The starting design is a 121-residue nanobody directed at an IrrE N-terminal-like domain-containing protein from Bifidobacterium ramosum. All structures are computed, and each reported change in binding comes from a prediction of the interface, not from a measurement.

Target sequence: MSIDSTPHASALGAANQAGSFQSFPDDMLGDNRSLPRLLAVRNPGGSSISLPVDPFQSYGRMRMTLYESAPGLTVMSDLLPGKMDGVYCRSTDTILIDRRITLTKKRCALVHELVHRWYGDDGDGQYSAWQESRCRLETARLMVRLDEYADAERMYEGDVFLIAAELDRTVQVIQDFQRLLREGATRTLLTFDDTNVLR

Starting nanobody: QVQLVESGGGLVQAGGSLRLSCAASGFTFIITEMHWYRQAPGKEREWVAAILTSIDYTHYADSVKGRFTISRDNAKNTVYLQMNSLKPEDTAVYYCNVRVRSADRRVTEYWGQGTQVTVSA

Backbone model:
């Protein structure tokens, strides 16, 4: 299963989808110090994804790095059905990236499929909703630095399209990152409120 | 050697609640996901809920959304399934499933022996 059934261009236009994600409340994103503390709340003892590339590299550099860092992995360009940006086939250890999409989409799709690969998902039979949802969140966490996001958020006053362009990510990746921030802040507030007794 | 032990099943009347536990031990590999499945008599095993270990993210089958809650206790390496508003249709053997990633990227699944949940009308 691909990343998203909607085109990235319509996702780039999705700044209007909820209106609320382009600009976090000041109490959540008022300065960089507040953001790191909110995101520090994680599941202790959980897994830590390590990809065979630096996800901040360009698409081309990631492709070149993979020849050395993952020699059994094949990454190919192809014409993919529907609106698929990429897919991972586990049986052949192959990532297919749609050749018609922009370099920004290819960059995000490659990391997205590498996350599926890390989890052992198989896109040949279609990813489950669970697999795709967690892959989106992990991709956003891997591809967006909190300090760079906070600077872009302030600079563009929460305009998701401008933030995505500044950080060279798809709007979907930025929206998924905003979801991480919102859910992290929620867990922090619930944990703090629930635990006036230490945990 | 990974071991999974489910507990907390039993008999309950419709509308009642149960809390299932799955204690995992013997980790020498990366546990990436923990799942609950269930199997009713004469039916195929169906997926119920999942939780990630890397971030606090959960997902539920439509048939249990709003009634069941999956959670973790990090100190005990245990996953829970809180089942509220139980229906006779929830009657099944509930299985814990853990997915483990090896160094060569193979995903290995480990299953518990199951715990019976019976919901009477």
């Amino acid at each position: 299963m691909s990343i998203d059934s909607t085109p990235h261009a319509s996702a780039l236009g999705a700044a209007n989808q909820a209106g609320s994600f382009q600009s976090f409340p000041d109490d959540m994103l008022g300065d960089n110090r507040s953001l790191p503390r909110l995101l520090a709340v994680r599941n202790p003892g959980g897994s830590s994804i390590s990809l065979p590339v630096d996800p901040f590299q360009s698409y081309g550099r990631m492709r070149m790095t993979l020849y050395e860092s993952a020699p059994g992995l094949t990454v190919m360009s192809d014409l993919l059905p529907g609106k698929m940006d990429g897919v991972y086939c586990r049986s052949t250890d192959t990532i297919l990236i749609d050749r018609r999409i922009t370099l920004t989409k290819k960059r995000c799709a490659l990391v997205h499929e590498l996350v599926h690969r890390w989890y052992g998902d198989d896109g040949d039979g279609q990813y489950s909703a669970w697999q795709e949802s967690r892959c989106r969140l992990e991709t956003a966490r891997l591809m967006v630095r909190l300090d760079e996001y906070a600077d872009a958020e302030r600079m563009y006053e929460g305009d998701v399209f401008l933030i995505a362009a500044e950080l060279d990510r798809t709007v979907q990746v930025i929206q998924d990152f905003q979801r991480l921030l919102r859910e992290g802040a929620t867990r922090t507030l619930l944990t703090f409120d629930d635990t006036n007794v230490l945990r | 050697q990974v071991q999974l032990v489910e507990s907390g099943g039993g008999l309950v009347q419709a509308g009642g609640s149960l809390r299932l536990s799955c204690a995992a031990s013997g980790f020498t590999f990366i546990i990436t996901e923990m799942h609950w499945y269930r199997q009713a008599p004469g039916k195929e095993r169906e997926w119920v809920a999942a939780i990630l270990t890397s971030i606090d993210y959960t997902h539920y089958a439509d048939s249990v959304k709003g009634r069941f809650t999956i959670s973790r206790d990090n100190a005990k390496n245990t996953v829970y399934l809180q089942m509220n508003s139980l229906k006779p249709e929830d009657t099944a053997v509930y299985y814990c499933n853990v997915r483990v990633r090896s160094a060569d990227r193979r995903v290995t699944e480990y299953w518990g022996q199951g715990t019976q949940v019976t919901v009477s009308a």

Residues are numbered sequentially along each chain, without an antibody numbering scheme. The nanobody sits on a largely helical surface, with its Glu33, His35, Ala50, Leu52, Tyr57 and His59 gathered around target Trp130. CDR1 and CDR2 also reach target Tyr119 and Arg134, and CDR2 extends to Glu138, Arg141 and Arg187. CDR3 lies along target Arg117, Trp118 and Gly120. Every change is made in the nanobody, and each candidate is built on and compared with the running best.

Candidate 1, p.Phe29Gly, removes a CDR1 aromatic side chain that has no steady contact with the target. The change is predicted to be advantageous and is carried forward. Gly29 makes no steady contact either, but the pose shifts. The contacts do not explain the gain, although a more flexible loop may let the nanobody settle differently.

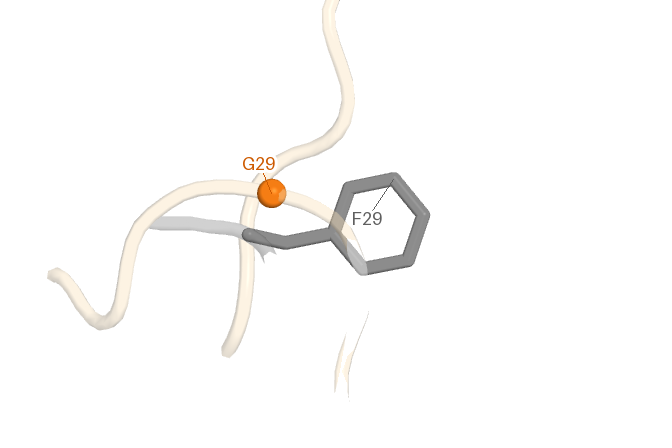
Position 29 in p.Phe29Gly, with no target residue near enough to draw; close-ups show old side chains in gray, new ones in orange and target residues in blue. Throughout, dashed lines are the polar contacts of just the one model drawn; some don't hold up in repeat predictions, and the text doesn't count them.

Candidate 2, p.Asp56Ile + p.Tyr57Leu, alters adjacent CDR2 residues. Asp56 forms a salt bridge with target Arg187, while Tyr57 rests against target Trp130, Ser133, Arg134 and Leu137 and hydrogen-bonds to Ser133 and Arg179. The pair is predicted to be damaging and is dropped. Ile56 still touches Arg187, and Leu57 keeps Trp130, Arg134 and Leu137, but neither side chain can form the former polar bonds. New contacts elsewhere, with target Asn43 and Pro44, apparently do not compensate, and the loss cannot be assigned to either change.

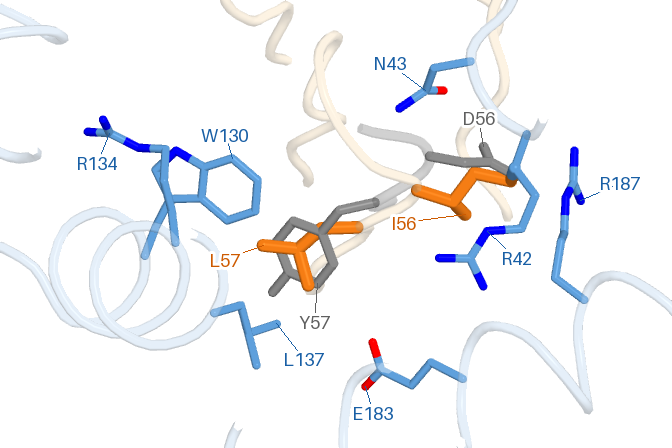
The p.Asp56Ile + p.Tyr57Leu site, with target Trp130, Arg134, Leu137 and Arg187.

Candidate 3, p.Ile55Trp, enlarges a CDR2 residue that lies against target Leu137, Glu138 and Arg141. It is predicted to be tolerated, with no clear gain, and is not kept. Trp55 extends to target Leu180 and Arg187, and its backbone hydrogen-bonds to the latter. However, nanobody Ser54 loses its hydrogen bond to target Tyr119 and Asp56 loses its salt bridge, so the added packing may simply balance these losses.

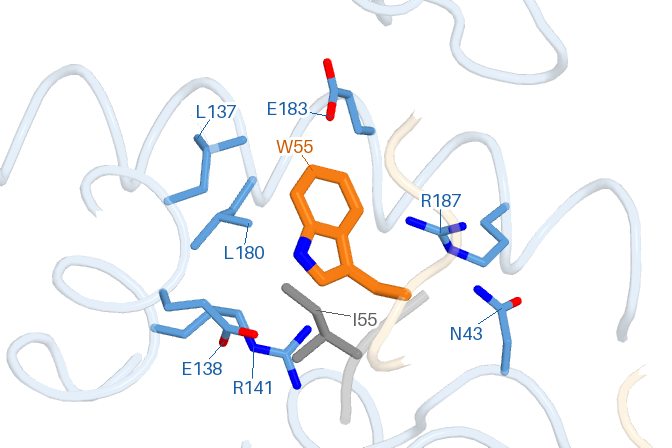
The p.Ile55Trp site, with target Leu137, Arg141, Leu180 and Arg187.

In candidate 4, p.Ala50Gly + p.Ser54Asp, the affected CDR2 residues are Ala50, which touches target Trp130, and Ser54, which hydrogen-bonds to target Tyr119 and Glu138. This combination is predicted to be severely damaging, and no reliable binding mode emerges. Aspartate would replace a hydrogen-bond donor with a negative charge beside the acidic Glu138, a plausible source of repulsion. The methyl group lost at position 50 may also contribute.

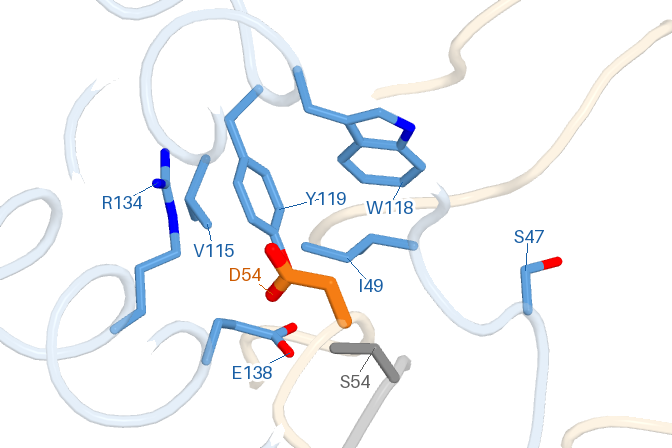
The p.Ser54Asp change overlaid on the earlier pose, with target Tyr119, Arg134 and Glu138.

Candidate 5 is p.Thr32Ser + p.Ile55Ser + p.Tyr57Gly. Thr32 in CDR1 lies against target Trp118 and Tyr119, while Ile55 and Tyr57 cover the helix running from target Trp130 to Arg141. The prediction is again severely damaging, with no dependable placement of the nanobody. Every side chain involved becomes smaller, so the likely cause is a combined loss of nonpolar surface across both loops.

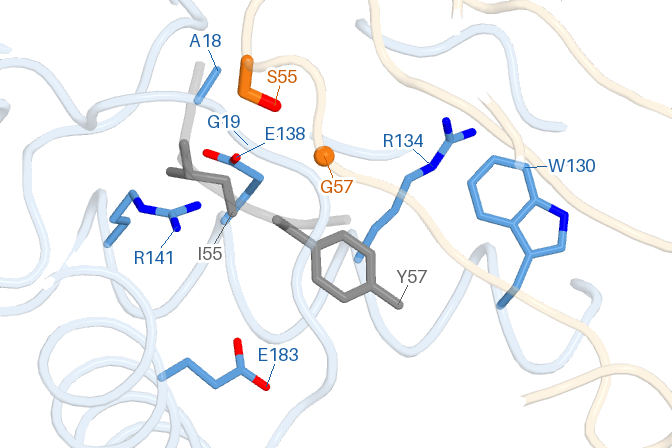
The p.Ile55Ser and p.Tyr57Gly changes, with target Trp130, Arg134, Glu138 and Arg141.

Candidate 6, p.Arg101Tyr + p.Arg105Lys + p.Val107Ala, concerns CDR3. Arg101 leans on target Trp118 and hydrogen-bonds to its backbone, Arg105 pairs with target Asp93 while lying against the like-charged Arg117, and Val107 grazes target Tyr119 and Gly120. Together the changes are predicted to be highly damaging, leaving the pose undetermined. Arginine's flat guanidinium group can both stack and donate hydrogen bonds, a combination that tyrosine and lysine may reproduce poorly here. No single change is isolated.

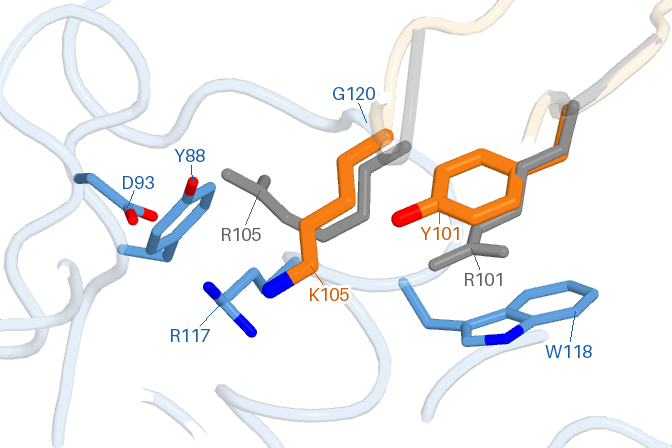
The p.Arg101Tyr and p.Arg105Lys changes overlaid on the earlier pose, with target Asp93, Arg117, Trp118 and Gly120.

Candidate 7, p.Thr53Tyr, replaces a CDR2 residue that only brushes target Gly46 and Ser47. The change is predicted to be tolerated and leaves the running best in place. Tyr53 makes only marginal contact with Ser47, suggesting that the ring finds little to bury at this edge. The salt bridge from nanobody Asp56 and the contact of Tyr57 with target Arg134 disappear without evident net cost.

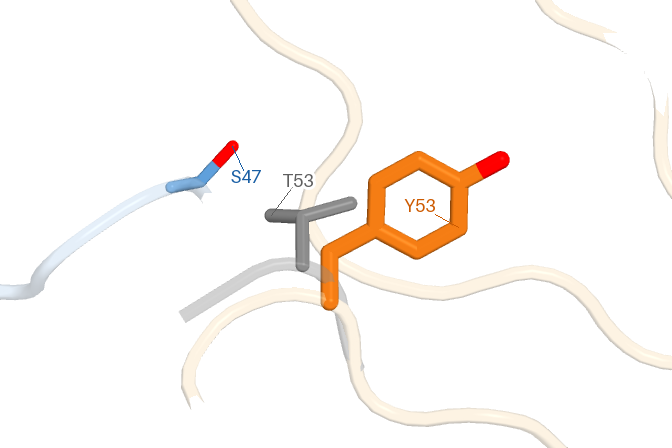
The p.Thr53Tyr site beside target Ser47.

Candidate 8, p.Ile30Thr + p.Ile55Trp + p.Ala103Gly, changes a residue in each CDR. Ile30 touches target Ser47, Ile55 rests on target Leu137, Glu138 and Arg141, and Ala103 has no steady partner. The set is predicted to be advantageous and becomes the running best. Trp55 keeps the isoleucine's partners and adds target Leu180, while Thr30 and Gly103 make no lasting contacts. Nanobody Val107 now sits against target Gly120 and forms a backbone hydrogen bond to Arg90, although the Ser54 bond to Tyr119 and the Asp56 salt bridge are lost. Because p.Ile55Trp alone is neutral, the gain probably depends on the accompanying changes, perhaps through a reseating of CDR3.

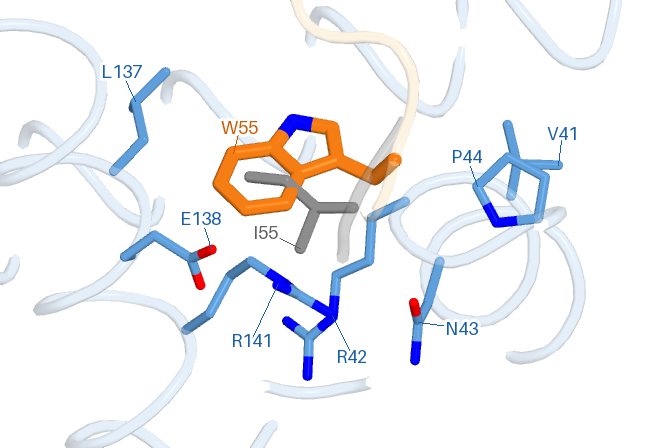
The p.Ile55Trp change in candidate 8, with target Asn43, Leu137, Glu138 and Arg141.

Candidate 9, p.Tyr57Gln, removes the ring that spans target Trp130 to Leu137 and hydrogen-bonds to Ser133 and Arg179. It is predicted to be tolerated, but is not adopted. Gln57 retains only the packing against Leu137, and nanobody Glu33, Leu52 and Trp55 also lose contacts. Nanobody His59 now meets target Ser133 and Arg134, which may compensate. An aromatic ring thus appears dispensable at this position.

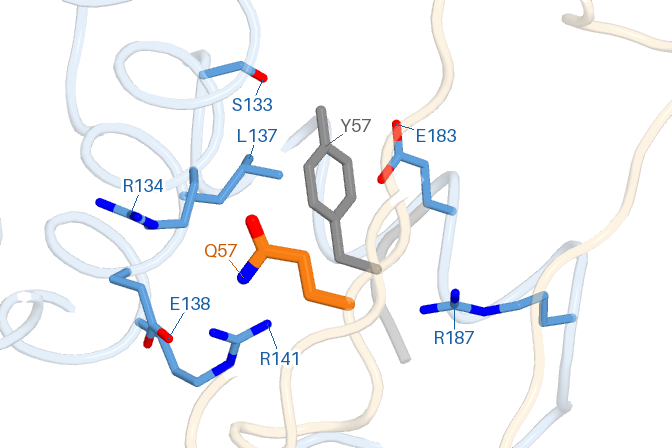
The p.Tyr57Gln site, with target Ser133, Arg134 and Leu137.

Candidate 10, p.Tyr57Asn, replaces the same tyrosine, with the same partners, by an amide one methylene shorter than glutamine. Here the change is predicted to be damaging. Asn57 makes only glancing contact with target Leu137 and Glu183. The comparison with glutamine suggests that this side chain needs enough reach or nonpolar bulk to settle against Leu137.

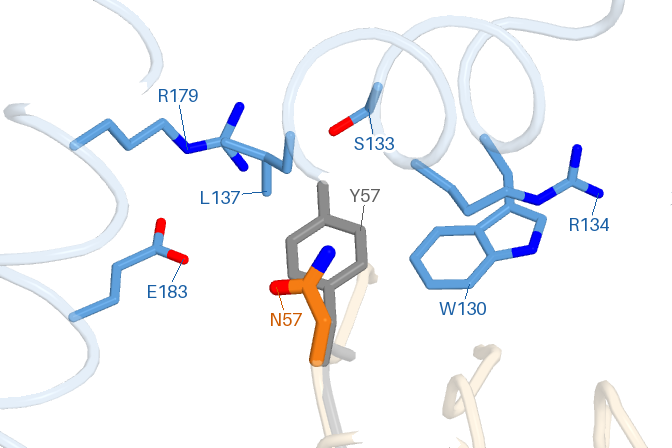
The p.Tyr57Asn site, with target Trp130, Leu137, Arg179 and Glu183.

Candidate 11 is p.Leu52Phe + p.Asp56Leu + p.Asp104Glu. In CDR2, Leu52 fits among target Tyr119, Trp130 and Arg134, and the Asp56 backbone hydrogen-bonds to target Arg187; Asp104 in CDR3 has no steady contact. The combination is predicted to be damaging. Glu104 gains a salt bridge with target Arg117, but Phe52 loses Tyr119 and Leu56 only skims target Arg42 and Arg187. The pose shifts, and nanobody Glu33, Ala50 and Tyr57 all lose interactions with Trp130. The larger phenylalanine may crowd this central region, at a cost that the new salt bridge does not repay.

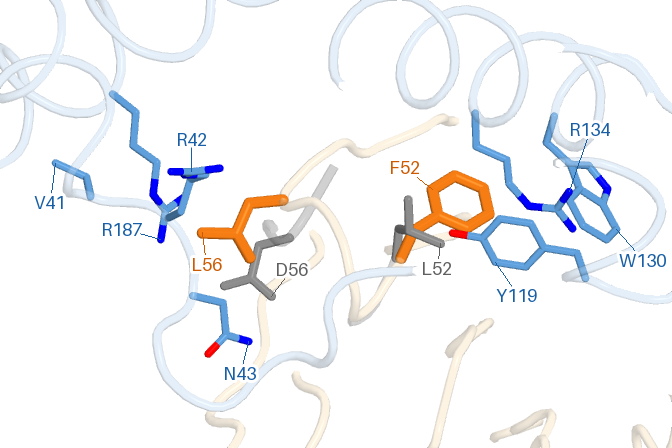
The p.Leu52Phe and p.Asp56Leu changes, with target Tyr119, Trp130, Arg134 and Arg187.

Candidate 12, p.Thr53Val + p.Ser54Leu + p.Asp56Ala, makes the tip of CDR2 less polar. Thr53 brushes target Gly46, Ser54 hydrogen-bonds to target Glu138, and Asp56 binds target Arg187 through its backbone. These changes are predicted to be damaging. Both hydrogen bonds vanish, Val53 has no steady partner, and Leu54 and Ala56 touch the target only lightly. Polar bonds seem to be given up for very little packing, consistent with a preference for a small donor at position 54.

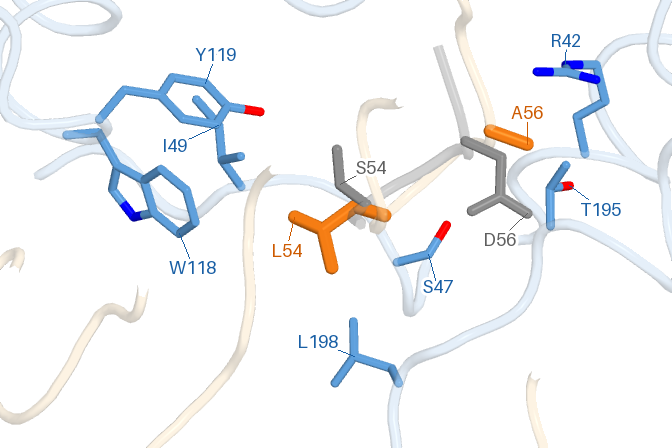
The p.Ser54Leu and p.Asp56Ala changes, with target Arg42, Ser47, Ile49 and Trp118.

Candidate 13, p.Trp55Ile + p.Tyr57Gly, removes the CDR2 rings that flank target Leu137, with Trp55 extending toward Arg141 and Leu180 and Tyr57 toward Trp130. A damaging effect is predicted. Ile55 keeps Leu137 and Glu138 and gains a backbone bond to Arg187, but Gly57 merely grazes target Glu183. Nanobody Glu33 and Leu52 also lose interactions with Trp130. As the two residues perform alike at position 55 in candidate 3, the missing side chain at 57 is the likelier cause.

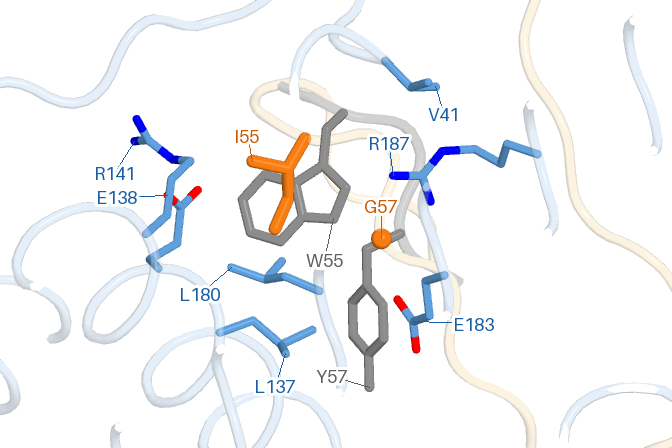
The p.Trp55Ile + p.Tyr57Gly site, with target Leu137, Glu138, Arg141 and Glu183.

Candidate 14, p.His35Val + p.Arg101Ile, replaces the CDR1 histidine that lies against target Trp130 and the CDR3 arginine that engages target Trp118. The pair is predicted to be severely damaging and yields no trustworthy pose. Short, branched aliphatic side chains probably cover these tryptophans poorly, and isoleucine cannot supply the arginine's hydrogen bond. Position 101 is also altered in candidate 6, though never alone.

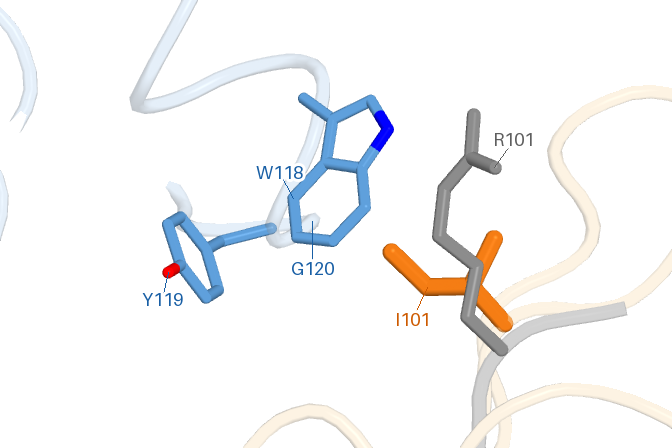
The p.Arg101Ile change, with target Trp118, Tyr119 and Gly120.

Candidate 15 is p.Glu33Asp + p.Tyr57Leu. Glu33 in CDR1 touches target Tyr119, hydrogen-bonds to Trp130 and forms a salt bridge with Arg134, but lies near the like-charged target Asp121. Tyr57 still spans target Trp130 to Leu137. The pair is predicted to be advantageous and is carried forward. Asp33 keeps the salt bridge and the packing on Trp130 while no longer approaching Asp121, and Leu57 rests against Leu137. Nanobody Thr32 and Ser54 gain contacts with Arg134, and Ser54 recovers its bond to Tyr119, although some packing by Thr32, Ala50 and Leu52 is lost. Relief of charge repulsion is a plausible reason, given that p.Tyr57Leu also occurs in the damaging candidate 2, but p.Glu33Asp is not tested alone.

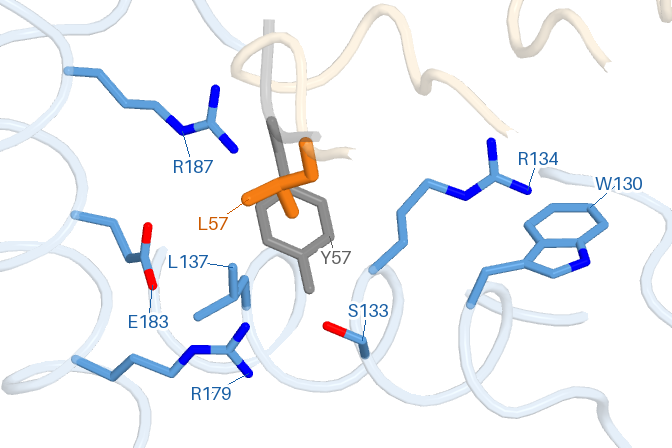
The p.Tyr57Leu change in candidate 15, with target Trp130, Ser133, Arg134 and Leu137.

Candidate 16, p.Thr53Val + p.Gly103Ala, alters a CDR2 and a CDR3 residue, neither of which now touches the target steadily. It is predicted to be highly damaging and is discarded. Val53 just reaches target Gly45 and Ala103 has no steady partner, which does not account for so large an effect. Elsewhere, nanobody Ser54 loses its packing on target Arg134, and Arg99 loses a hydrogen bond to the backbone of target Gly120. Altered loop conformation may be responsible, but either change could cause it.

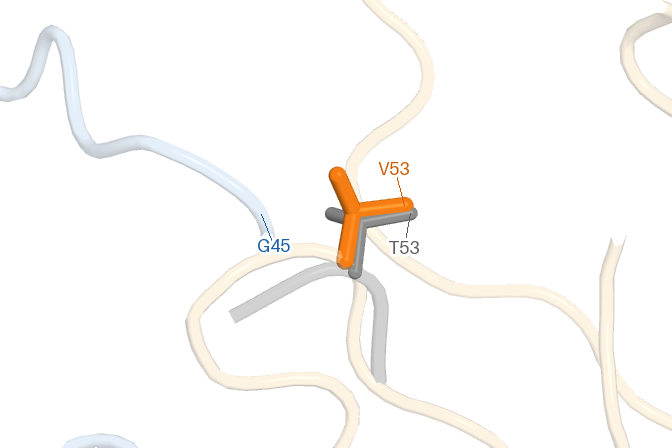
The p.Thr53Val change beside target Gly45.

The best design overall is candidate 15, which differs from the start by p.Phe29Gly + p.Ile30Thr + p.Glu33Asp + p.Ile55Trp + p.Tyr57Leu + p.Ala103Gly. Its predicted binding is much improved, and its modelled interface carries moderate confidence.

Final nanobody: QVQLVESGGGLVQAGGSLRLSCAASGFTGTITDMHWYRQAPGKEREWVAAILTSWDLTHYADSVKGRFTISRDNAKNTVYLQMNSLKPEDTAVYYCNVRVRSGDRRVTEYWGQGTQVTVSA

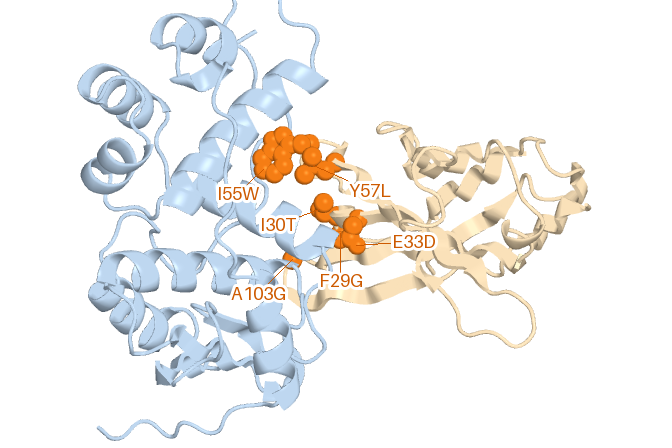
The final complex, with the target in pale blue, the nanobody in pale orange and side chains that differ from the start as orange spheres.

The predictions favor a binder that surrounds target Trp130, here with Asp33, His35, framework Trp47, Leu52 and His59. They favor a short acidic residue at binder position 33 that pairs with target Arg134 while avoiding Asp121, and a small hydrogen-bond donor at 54 for target Tyr119 and Glu138. Target Leu137 is well served by a bulky hydrophobic residue at 55 and a side chain at 57 that packs against it, such as leucine, glutamine or tyrosine. In CDR3, the favored design uses Arg101 against target Trp118, Arg99 to pair with Asp121 and bond to the backbone of Tyr119 and Gly120, and Arg105 and Val107 toward Arg117 and Arg90. Glycine at 29 helps without touching the target, and glycine at 103 may do likewise.

The predictions disfavor asparagine or glycine at 57, and combinations that put an acidic or bulky residue at 54, enlarge Leu52, place valine at 53, or replace His35 or Arg101. Nonpolar replacements of Asp56 also occur only in damaging candidates, even though its salt bridge is dispensable. Most of these cautions rest on grouped changes, so they are less certain for any one position.